The target is the CRISPR-associated protein Csx16 from Betaproteobacteria.

Target sequence: MKTYLITRHPGAVAWFQQQGIQIDQHLPHLNAAQIAPQDKVYGSLPIHLAAQICAIGAEYWHLSLDMPPQLRGQELSATQLNTINARLERFVVTSP

Starting nanobody, numbered sequentially along the chain: QVQLVETGGGLVQAGGSLRLSCAASGRTFRIRNMAWFRQAPGTEREFVALIERDGSTNYADSVKGRFVISRDNDKNMAYLQMNSLKSEDTAIYYCGARNFEVRGGGEDERLFNYWGQGTQVTVSS

This is the structural model for those sequences.
């Protein structure tokens, strides 16, 4: 079982480091061929990639934010992410 | 940067009660979740109870109705009131903490980054 962080955002990487969450590998883009059943994937992935992770039998953990409209599109630091309630939410996503 | 110290363990007869305490020190203002885990010899560490900063709780099925987790945010304390104790409750009890909220699967021990040294609870028949 391995734990992956999939993100291109430096603030998100710093946030995970700040929390001390165990990450075996950080990648900027999902490589689904690398993901095995029972692996953990953290990220802010498009819904179809989250579904792909779940279909493999891995866990998808979303970095959720209470993003105010005035901050959308901005690069946020780990400290700023804490101020907008950064949290982990587990989702099970399926395709019909 | 957070230290946790458990107290209150000991020997107790089956059917009895015990109250565990977990004192947090250091940068405690960031603590969001506190939890109790336990480990008996030859077993994996198992989740017991979790409490969020707002007082919301979650319990393992094996302890529901017998154990009550609580916290005092002003004193940076978490407590585990253990009632109707059984021999199966014999274990080392660990306090854990994390600085972020989790929704769904929050009992995963890998999502806790601060741990105490543990306190022994022994339930005799």

All structures and outcomes here are computed predictions, not laboratory measurements.

The first mutant changes R to T at position 32, in the binder's CDR1, and ranks lower than the starting design, which remains the incumbent. R32 only grazes target N82 and N85, yet with threonine the complex is not modelled confidently. The reach of arginine may matter.

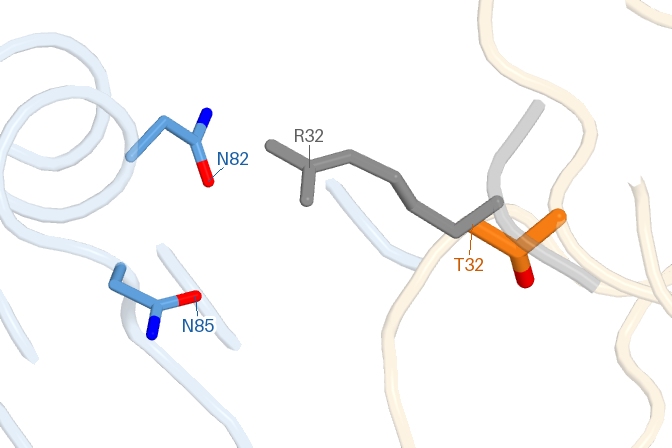
R to T at position 32, with the old side chain gray, the new one orange, and target N82 and N85 blue. Here and below, any dashes link polar atoms that lie close in one sampled model; the text counts only contacts that most of the models share.

N to D at position 113, in CDR3, is predicted to be strongly deleterious. N113 hydrogen-bonds to the backbone of target Q19, whereas the mutant has no reliable placement. Aspartate adds a charge and cannot donate a side-chain hydrogen bond, so this site may need a neutral donor.

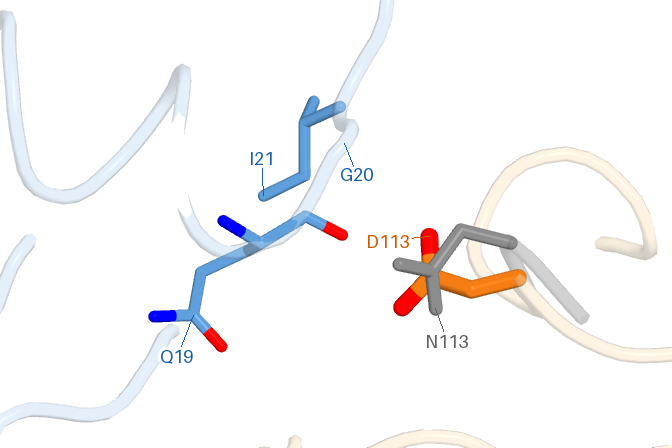
N to D at position 113, with target Q19, G20 and I21.

D to K at position 108, in CDR3, underperforms badly in silico. D108 forms a salt bridge with target K40, although it also lies near the like-charged target E59. Lysine leaves the docking uncertain, plausibly because attraction to K40 becomes repulsion.

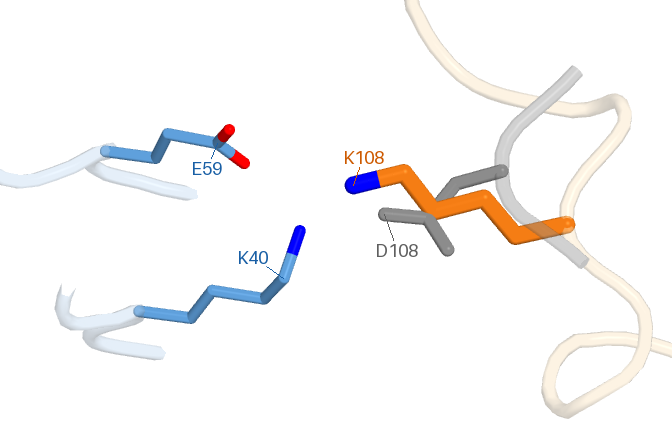
D to K at position 108, with target K40 and E59.

With F to L at position 100, in CDR3, the design ranks far lower. F100 nestles against target W15, Q19, I21 and L88, and no dependable pose emerges with leucine. This largely hydrophobic patch probably needs the broader aromatic ring.

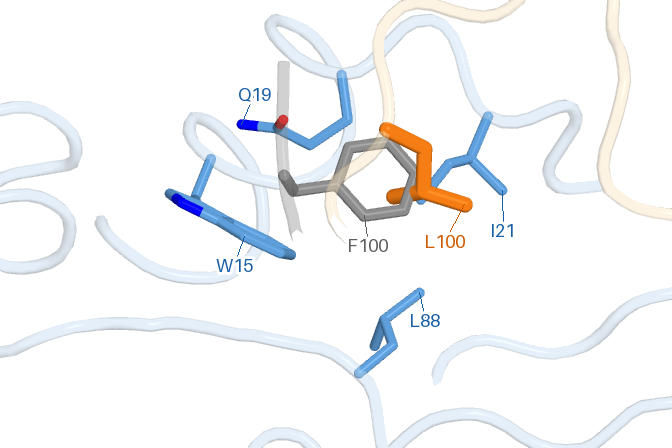
F to L at position 100, with target W15, Q19, I21 and L88.

D to S at position 108 is predicted to be deleterious. The salt bridge to target K40 dwindles to a glancing contact. Binder N113 gains packing against target Q19, and binder R110 no longer sits close to K40's like charge, but these do not compensate. Removing the negative charge costs less than reversing it, consistent with an electrostatic role.

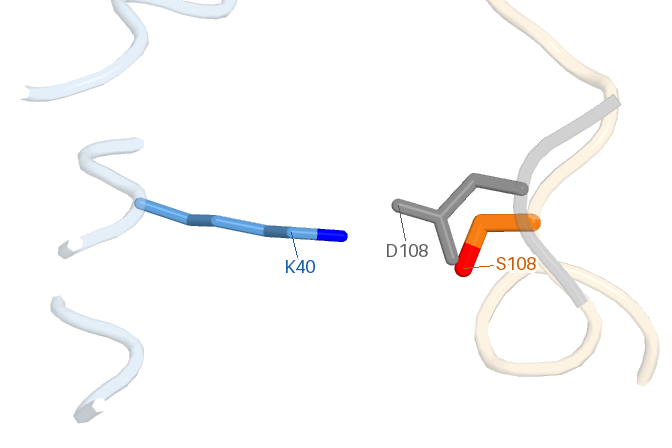
D to S at position 108, with target K40.

R to L at position 30, in CDR1, is predicted to be neutral and is not kept. R30 merely brushes target Q18 and leucine makes no lasting contact, so there seems to be little to lose.

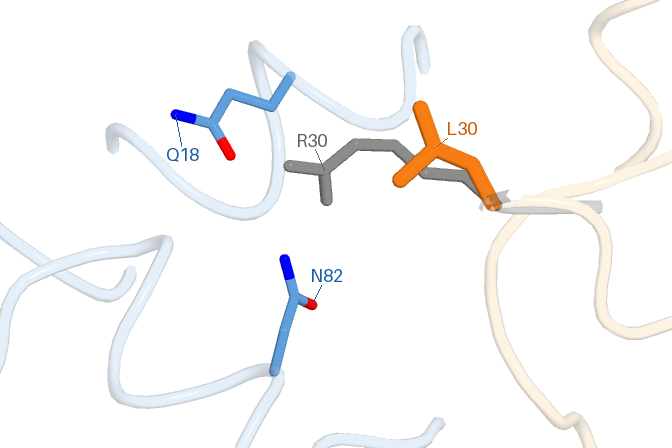
R to L at position 30, with target Q18 and N82.

The CDR3 substitution G to S at position 104 underperforms in silico. Glycine lightly touches target W61 and R90, while serine hydrogen-bonds to the R90 backbone. However, binder V102 loses its packing against W61, and binder R103 its backbone bond to R90. The new bonds appear to come at their neighbours' expense.

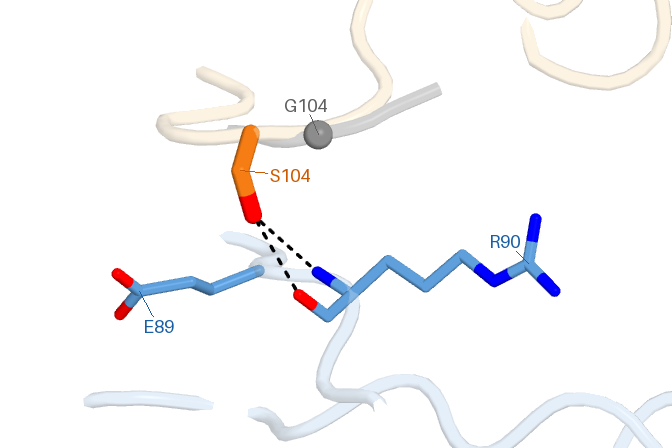
G to S at position 104, with target E89 and R90.

R to K at position 103, in CDR3, ranks about level with the incumbent, and arginine stays. Both residues pair their backbone with target L88 and R90 and lie against target E89. Lysine adds a salt bridge to E89 without evident gain, suggesting that the shared contacts matter most.

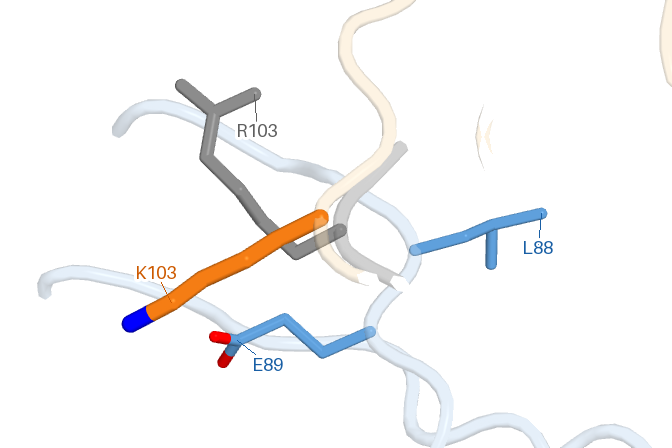
R to K at position 103, with target L88 and E89.

G to L at position 105, in CDR3, ranks far lower. Glycine just skims target W61, and the mutant cannot be placed with confidence. Leucine may crowd the interface or restrict a loop shape that glycine allows.

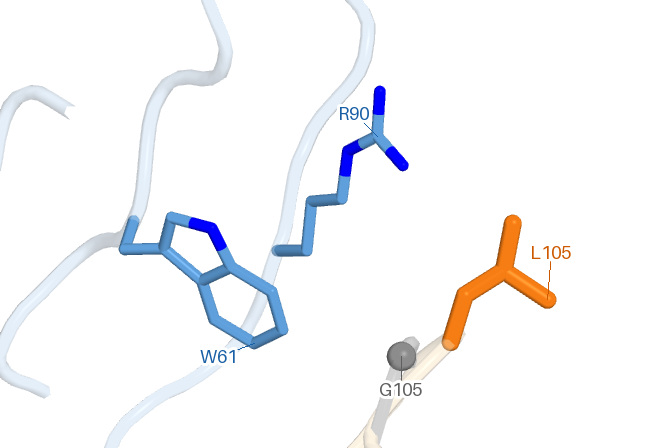
G to L at position 105, with target W61 and R90.

For V to W at position 102, in CDR3, the predicted effect is severely deleterious. Valine rests against target W61, whereas tryptophan yields no trustworthy complex. The indole is probably too large for this space.

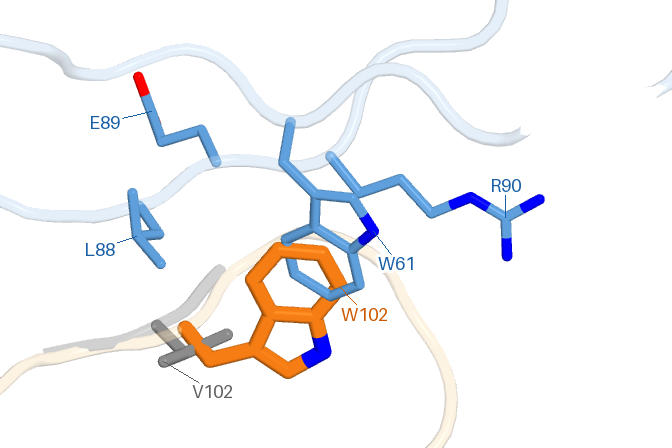
V to W at position 102, overlaid on the earlier design's pose, with target W61, L88, E89 and R90.

L to I at position 111, in CDR3, greatly underperforms in silico. Leucine also leans on target W61, and isoleucine leaves the binding mode unresolved. The two are equal in size and both hydrophobic, so branching next to the backbone may be the problem.

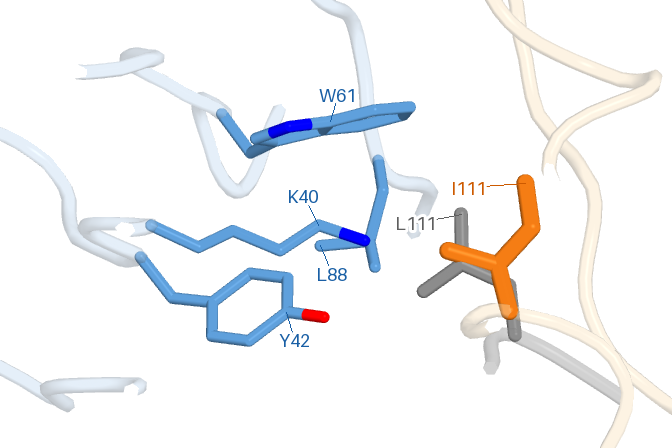
L to I at position 111, with target K40, Y42, W61 and L88.

E to K at position 52, in CDR2, is predicted to be beneficial, and this mutant becomes the incumbent. Neither residue holds a steady contact with the target, though binder N113 now also packs against target Q19. The contacts at position 52 do not explain the gain, which might come indirectly through charge or loop conformation.

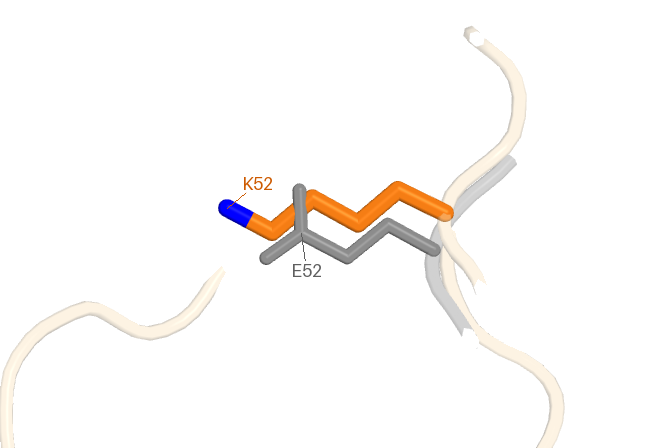
E to K at position 52, with no target residue near enough to draw.

V to W at position 102, now alongside K52, ranks far below the incumbent. Valine's packing against target W61 again gives way to an uncertain pose, which supports the idea of a size limit.

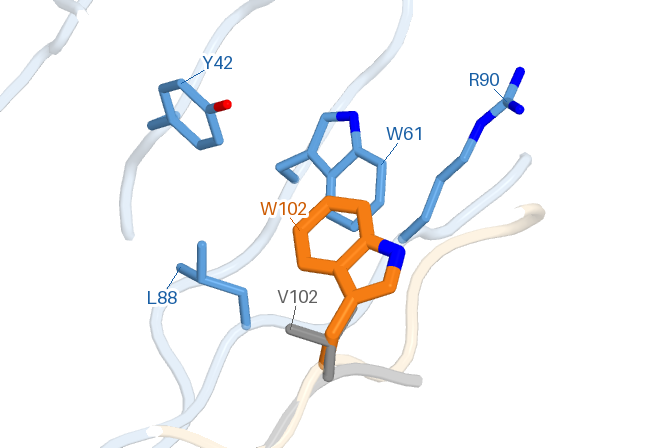
V to W at position 102, overlaid on the earlier design's pose, with target Y42, W61, L88 and R90.

N to S at position 113 outperforms the incumbent in silico and is carried forward with K52. Serine keeps the hydrogen bond to the backbone of target Q19 while giving up asparagine's packing there. Both side chains are neutral donors, unlike aspartate, and the smaller one may make the bond with less strain.

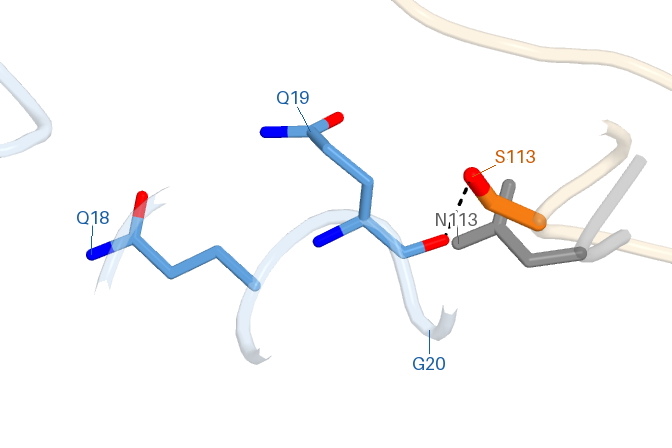
N to S at position 113, with target Q18, Q19 and G20.

The mutant with N to E at position 99, in CDR3, ranks lower and is dropped. Either residue makes only a faint contact with target Q19, so the contacts leave the loss unexplained.

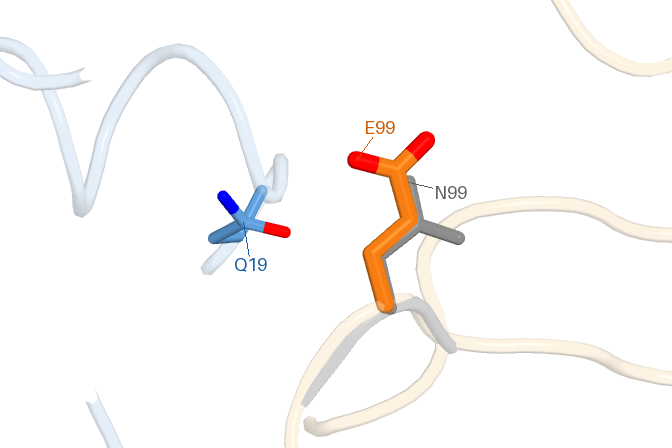
N to E at position 99, with target Q19.

E to F at position 101, in CDR3, is predicted to be highly deleterious, and the incumbent stands. The backbone hydrogen bond to target L88 survives, but the binder shifts on the target and its R32 loses a hydrogen bond that the incumbent makes to target N85. Accommodating the bulky ring may force this movement.

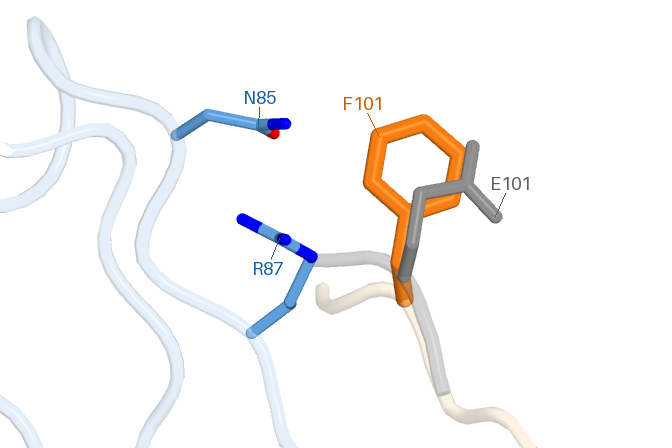
E to F at position 101, with target N85 and R87.

The best design overall combines E to K at position 52 with N to S at position 113. It ranks far higher than the start, and its interface is predicted with confidence.

Final sequence: QVQLVETGGGLVQAGGSLRLSCAASGRTFRIRNMAWFRQAPGTEREFVALIKRDGSTNYADSVKGRFVISRDNDKNMAYLQMNSLKSEDTAIYYCGARNFEVRGGGEDERLFSYWGQGTQVTVSS

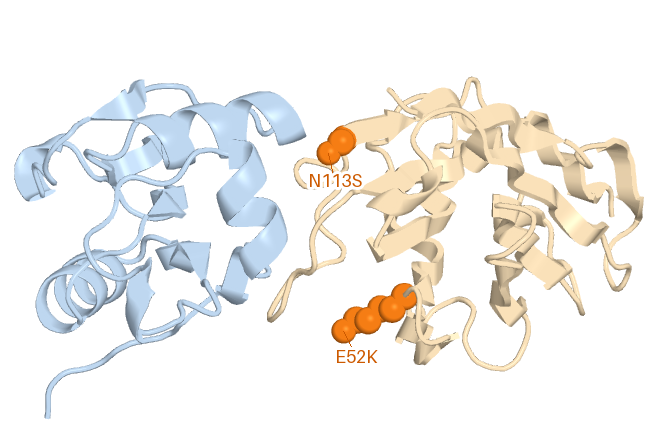
The whole final complex, with the target pale blue, the binder pale orange, and the substituted side chains K52 and S113 as orange spheres.

Against Csx16, the predictions favor an interface carried by CDR3, with closely fitted hydrophobic side chains. Binder F100 lays an aromatic ring against target W15, Q19, I21 and L88. Binder V102 and L111 meet target W61, with L111 also reaching target Y42. The backbones of binder E101 and R103 pair with the target strand at L88 and R90, and position 103 accepts arginine or lysine beside target E89.

Around this core, the models prefer an acid at binder position 108 facing target K40, a small neutral donor at 113 for the backbone of target Q19, and arginine at 32 within reach of target N85. Lysine is favored over glutamate at 52 despite making no steady contact, while position 30 tolerates leucine.

The predictions argue against bulky aromatics at binder positions 101 and 102, acids at 99 and 113, and replacing the glycines at 104 and 105. Even conservative substitutions, such as leucine at 100 or isoleucine at 111, are expected to be costly.